# Minibinder variants against the toxin RelE

The target was the addiction module toxin RelE from Bacteroidota.

Target sequence: MEFYCIDDFKTEFEKLISKKSYSSLNQDIIDYFFGKSFQELCSGTRLNNSDETPYIKKRLSGRGGFRVYFLLIMKDENLYLMFVHPKTGSMGSDNINDESKAYLYKKVLNCIKTNDLYKIELNTTNKKLFFIKV

Starting binder sequence: SEARRRAKRQLKLLKDMVKAMIKAGLDDNDTVDDAKDMVIMGTLHLKDGDVKTSERIIKQINDMLDNLGAKNPIAKSIIEKVRAQ

In silico complex, binder last:
Amino acid sequence: MEFYCIDDFKTEFEKLISKKSYSSLNQDIIDYFFGKSFQELCSGTRLNNSDETPYIKKRLSGRGGFRVYFLLIMKDENLYLMFVHPKTGSMGSDNINDESKAYLYKKVLNCIKTNDLYKIELNTTNKKLFFIKV
Amino acid sequence: SEARRRAKRQLKLLKDMVKAMIKAGLDDNDTVDDAKDMVIMGTLHLKDGDVKTSERIIKQINDMLDNLGAKNPIAKSIIEKVRAQ
């Protein structure tokens, strides 16, 4: 299973982890996405009711954590991270509107077609995620 | 088509239910939050001409909100009121 993201995820992830109040995000992403099987990652709420290309929202770290939005391509077992935001606060869901959610869904599909992606890898020495432009 | 017009009406009602639930203090409820996102996705698929996917999403939202209404009297009251209009 390979992990990718679009620039919207990378930008927001880097912004959030630069702040002490959101420093748990890096480890929360590692624990869930790099620690779970493909079948377990399919278990979130499917916002598009798709068996082939589920668009999933996952809540990480309970009440004070994050919402992560991702697309799975079931045939290839590839996962594409689309966006992340805190569940609360000014940087949370209040800053991502309905139009942005529809936009990101269309964008990730286009980015997959055009290979406009970052591959996500885990640096095991410092336990941090890093991004490689594909 | 009649299916497209029916789906459009159903999404409008579901949007109104979710909006009313948020106004009633259910904005932090996970089911209401998920239903909000799924209304967006149902609307997107309908706009793109994928009526069947929109219909499946509509059914899923209704099932989720019915389950919430069985456990939450405020949600139940809103569901009944909106469906009656």

All structures were predicted, and every effect on binding reflects a computed interface score rather than a measurement.

## 1. D33A/D48N

D33A/D48N was computed to be highly unfavorable relative to the starting design, the first parent. On binder helix 2, D33 had formed salt bridges with target K57, R59 and R67, and D48 with target K106. Without these carboxylates the binder could not be placed reliably. Lost charge pairing was the likely cause, although neither mutation was tested alone.

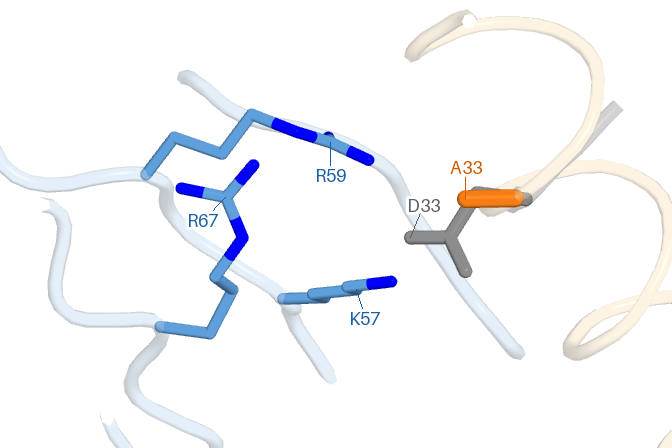
D33A beside target K57, R59 and R67, with the old side chain in gray, the new one in orange and target residues in blue. Dashes in these pictures mark polar contacts in a single prediction; only those that persist from model to model count as bonds in the text.

## 2. I22K/K36H

I22K/K36H was superior by the score and became the parent. Binder K36 had only grazed target D98, whereas H36 packed against it and made a hydrogen bond. Position 22, on helix 1, had no lasting target contact before or after. The histidine was therefore the likelier contributor, though it was not isolated and other contacts also shifted: binder D37 gained packing on target Y69, while binder H45 left target Y105.

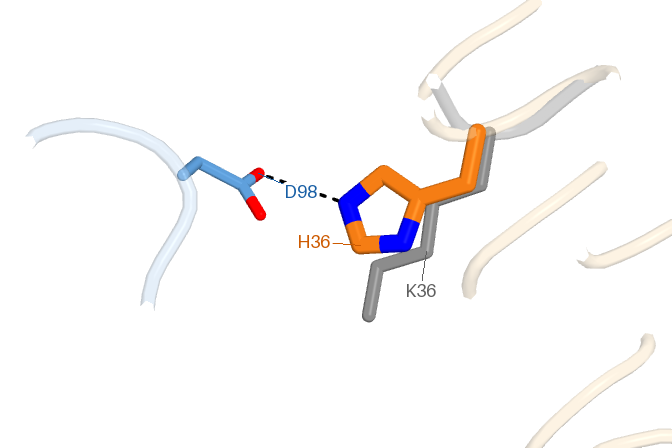
K36H beside target D98.

## 3. L44S/P73S

The score rated L44S/P73S inferior, and the parent was kept. Binder L44 on helix 2 had rested against target Y105 and K106, but the small, polar serine scarcely reached target A102 and K106. Position 73 on helix 4 lay outside the interface, so the penalty plausibly came from losing nonpolar packing at target Y105 with nothing to replace it.

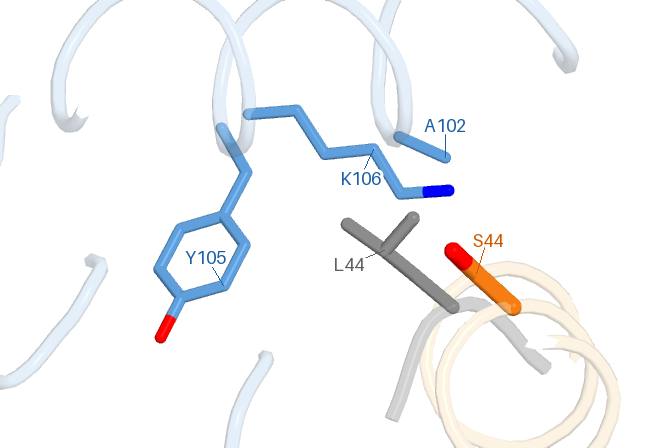
L44S with target A102, Y105 and K106.

## 4. G42A/S77A

G42A/S77A was computed to be about neutral and was not carried forward. Alanine generally suits a helix better than glycine or serine does, but neither binder position, on helices 2 and 4, made steady contact with the target.

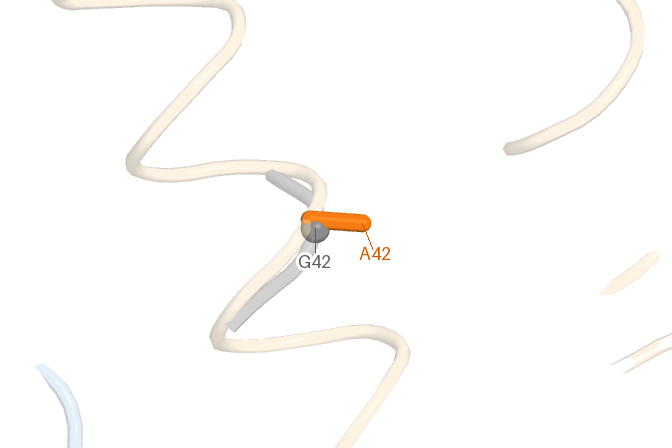
G42A, with no target residue near enough to draw.

## 5. H45F/I79V

By the score, H45F/I79V was roughly level with the parent, which stayed. On helix 2, phenylalanine turned the histidine's glancing contact with target N48 into packing, to no evident benefit. Binder position 79 on helix 4 remained off the interface.

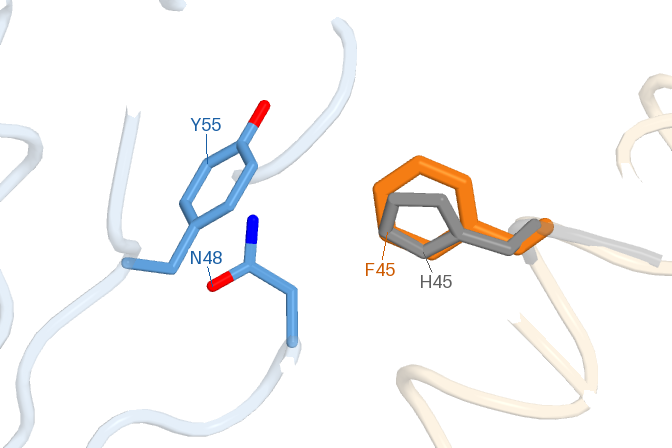
H45F near target N48 and Y55.

## 6. D34E/I40L/M41Y

D34E/I40L/M41Y was far inferior by the score. In the parent, D34 had engaged target T45, K57 and R59, I40 had lain along the target helix from D98 to Y105, and M41 had nestled among target L47, N48, Y55 and Y105. The variant had no dependable binding pose. A longer acid, altered branching or a rigid ring replacing flexible methionine could each have spoiled the fit of helix 2.

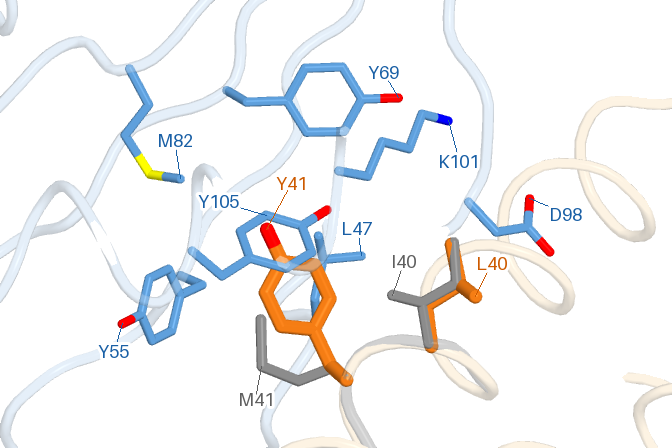
M41Y and I40L laid onto the parent's pose, with target L47, Y55, D98, K101 and Y105.

## 7. D34S/I57T/Q60F

The effect of D34S/I57T/Q60F was computed to be strongly unfavorable. Serine removed the charge that had paired with target K57 and R59. On binder helix 3, threonine shortened a side chain that had packed on target N48, and phenylalanine added bulk where Q60 had brushed target R46 and N49. No trustworthy complex emerged, so these effects could not be separated.

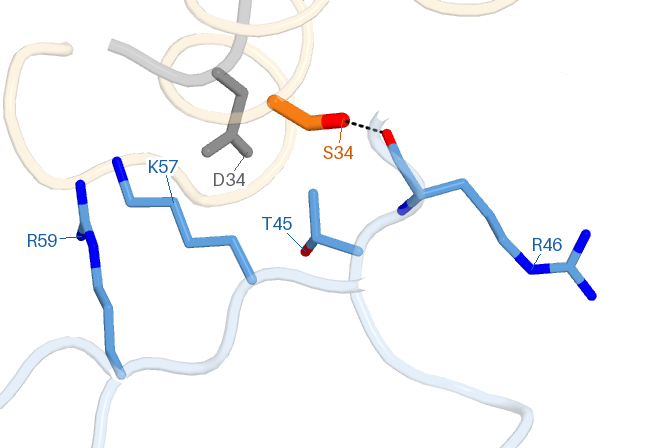
D34S with target T45, R46, K57 and R59.

## 8. D34E/Q60E

D34E/Q60E proved much inferior by the score. Binder E34 kept the hydrogen bond to target T45 and the salt bridge to R59, but lost the packing on T45 and the bridge to K57. Binder D37 and M38 also came off target L47, while binder E60 remained peripheral. The longer side chain at 34 may have displaced helix 2, suggesting that charge alone was not enough, though Q60E may have contributed.

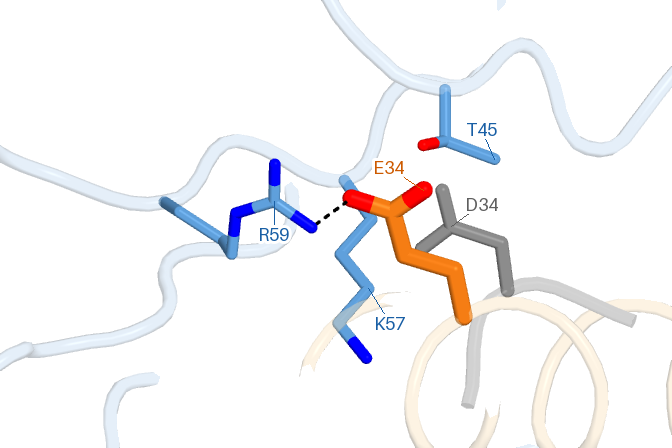
D34E with target T45, K57 and R59.

## 9. H36R/N62F

H36R/N62F left the score essentially unchanged and was not adopted. Binder R36 formed a salt bridge with target D98 and hydrogen bonds to target S93 and the backbone of I96. It also brought positive charge close to target K101, which may have offset those gains. Binder position 62 on helix 3 had no lasting target contact.

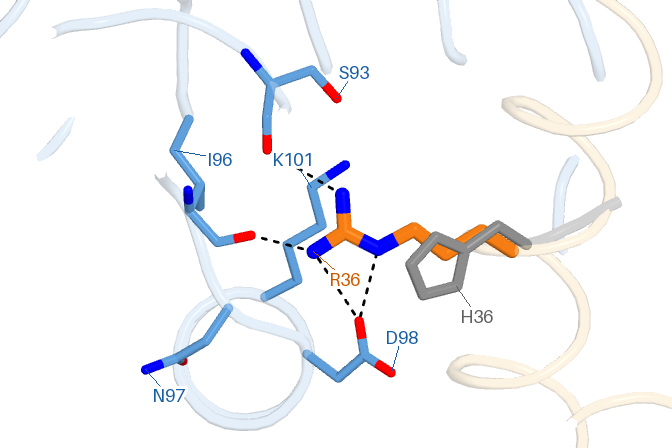
H36R among target S93, I96, N97, D98 and K101.

## 10. K15A/R56K

K15A/R56K was computed to make little difference, so the parent remained. Alanine on helix 1 gave up only a faint contact with target D98. On helix 3, lysine packed against target N49, which arginine had skimmed, while binder I40 lost its packing on target Y105.

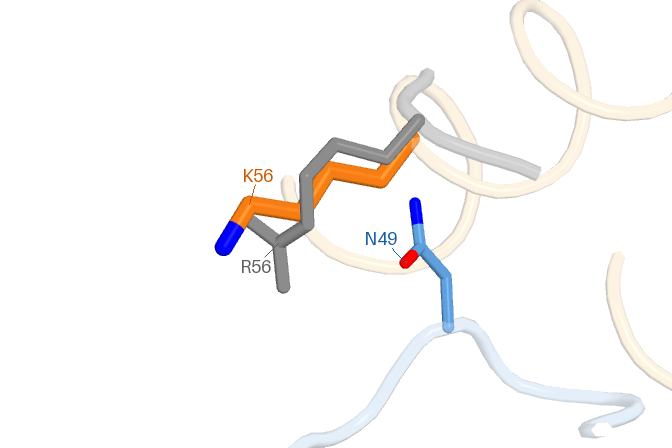
R56K beside target N49.

## 11. L13M/L44S/H45F

L13M/L44S/H45F was computed to be favorable and became the new parent. Binder S44 again gave up the leucine's packing, but F45 now lay against target Y105 as well as N48. Binder R56 gained a hydrogen bond to target N49, and M13 on helix 1 stayed outside the interface.

L44S had appeared in an inferior variant and H45F in a neutral one. Perhaps the smaller residue at 44 let the neighboring ring take over the contact with target Y105, although an indirect effect of L13M could not be excluded.

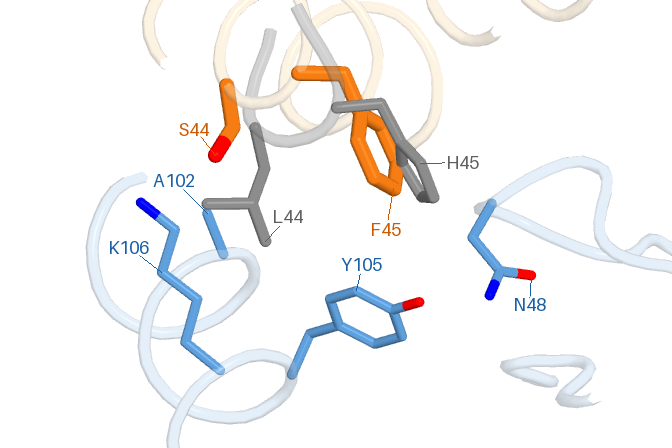
L44S and H45F with target N48, A102, Y105 and K106.

## 12. D30E/D37L

Against the new parent, D30E/D37L was greatly inferior by the score. On helix 2, D30 had held target R59 through a salt bridge, packing and a backbone hydrogen bond, while D37 had bridged target K57 and K101. The variant's position on the target was uncertain. Leucine probably left those lysines short of a countercharge, and lengthening residue 30 may have added to the cost.

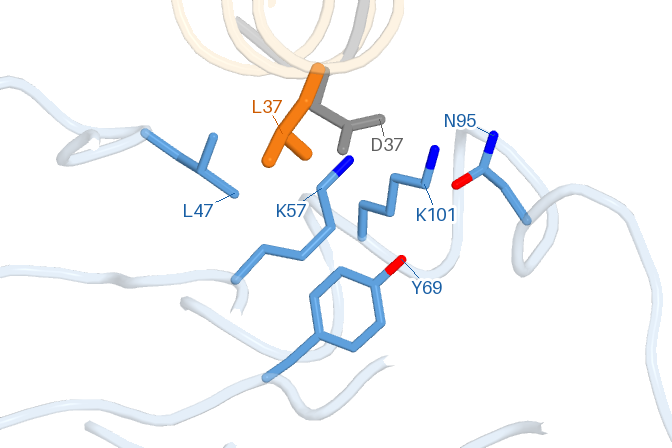
D37L laid onto the parent's pose, with target L47, K57, Y69 and K101.

## 13. M38N/I40Q

M38N/I40Q was computed to be very unfavorable. Binder M38 had packed on target L47, and I40 on target D98 and K101, but the amides replacing them made only marginal contact. The middle of helix 2 apparently needed nonpolar bulk even with all its aspartates present.

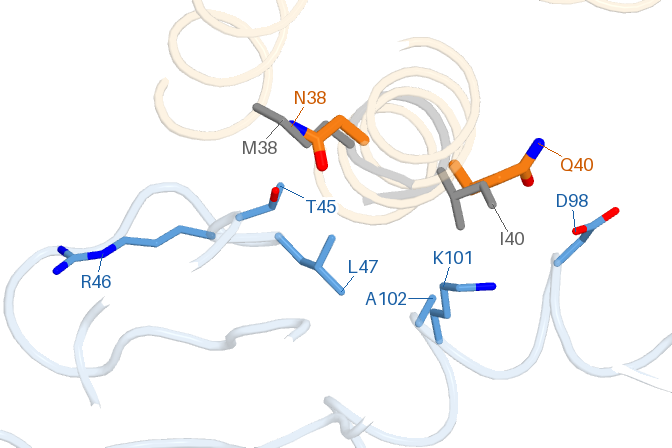
M38N and I40Q with target T45, R46, L47, D98, K101 and A102.

## 14. D30N/D37N/R56A

The score marked D30N/D37N/R56A as far inferior. Asparagine resembles aspartate in size but lacks the charge needed for salt bridges with target R59, K57 and K101. Alanine also removed the side chain that had hydrogen-bonded to target N49. No reliable pose was found, consistent with a need for negative charge on helix 2.

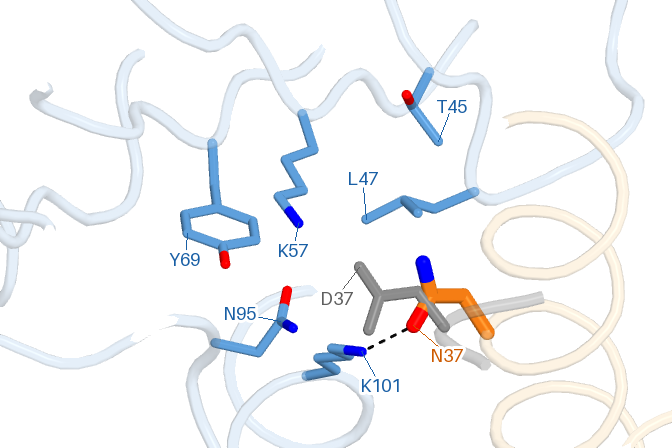
D37N among target T45, L47, K57, Y69 and K101.

## 15. D34N/R56L/I57L

D34N/R56L/I57L was inferior by the score. Binder N34 preserved the hydrogen bond and packing with target T45, but not the salt bridges to target K57 and R59. Binder L56 lost the hydrogen bond to target N49, while L57 packed on target N48 and N49. The extra packing seemingly did not repay the lost polar interactions.

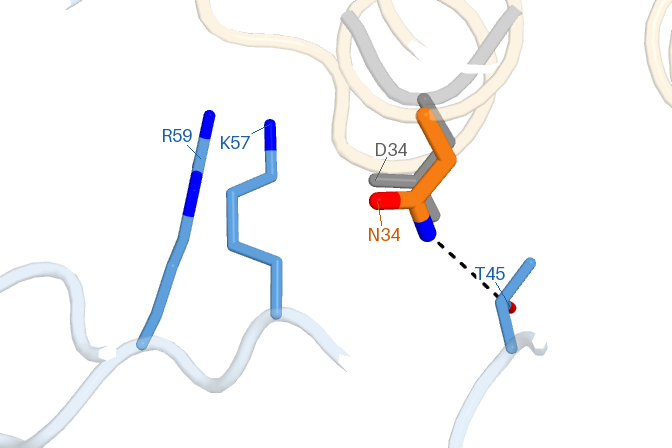
D34N with target T45, K57 and R59.

## 16. I40K/V82F

I40K/V82F was computed to be sharply unfavorable. Binder K40 still packed on target D98 but formed no salt bridge with it and lost the packing on target K101. Binder D37 also slipped off target L47. With position 82 on helix 4 away from the target, the likelier problem was a flexible, positive side chain near target K101 in place of a compact nonpolar one.

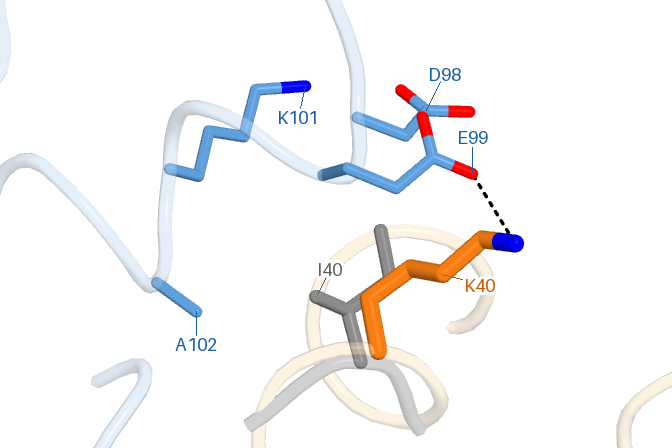
I40K with target D98, E99, K101 and A102.

## 17. D33F/I57R/M64H

D33F/I57R/M64H came out much inferior by the score. In the parent, D33 had paired with target K57 and R59, while I57 and M64 on helix 3 had packed on target N48 and T45, respectively. The variant could not be positioned with confidence. As in variant 1, it lacked the acid at 33, but the polar replacements on helix 3 may also have mattered.

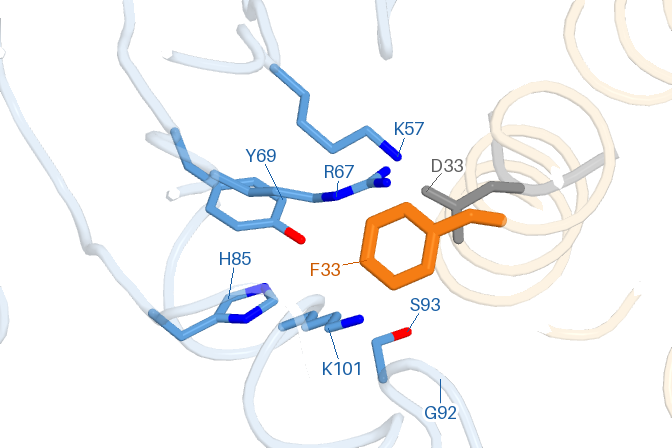
D33F near target K57, R67, Y69, H85 and K101.

## Final design and what the predictions favor

The best design was variant 11, which carried L13M/I22K/K36H/L44S/H45F relative to the start. It was far superior to the start by the score, and its interface was predicted with confidence.

Final binder sequence: SEARRRAKRQLKMLKDMVKAMKKAGLDDNDTVDDAHDMVIMGTSFLKDGDVKTSERIIKQINDMLDNLGAKNPIAKSIIEKVRAQ

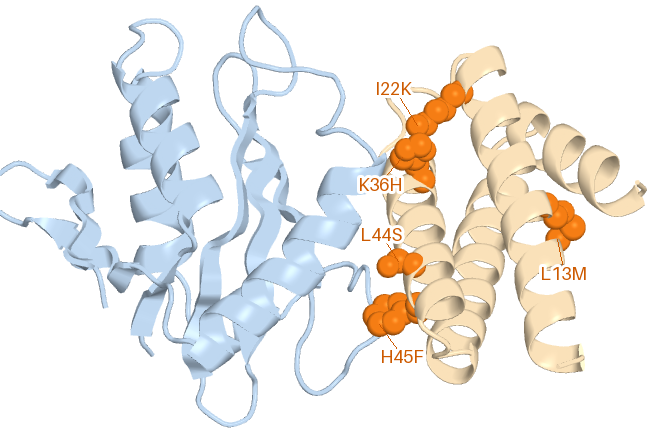
The whole final complex, with the target in pale blue, the binder in pale orange and side chains differing from the start as orange spheres.

The predictions favored a binder whose helix 2 presented aspartates at 30, 33, 34 and 37 to the target's basic patch of K57, R59 and K101, with binder D48 reaching target K106. Alongside these, they favored nonpolar M38, I40 and M41 against the target surface formed by L47, Y55 and the helix from D98 to Y105. Histidine or arginine at binder position 36 served about equally opposite target D98, and F45 was part of an improvement only alongside S44 and M13. On helix 3, polar R56 and Q60 hydrogen-bonded to target N49, while nonpolar I57 and M64 packed on target N48 and T45.

The predictions argued against neutralizing or lengthening the clustered aspartates, putting polar or charged residues at 38 and 40, and shrinking L44 without replacing its contact with target Y105. Because every variant combined mutations, these preferences for individual positions remain inferences.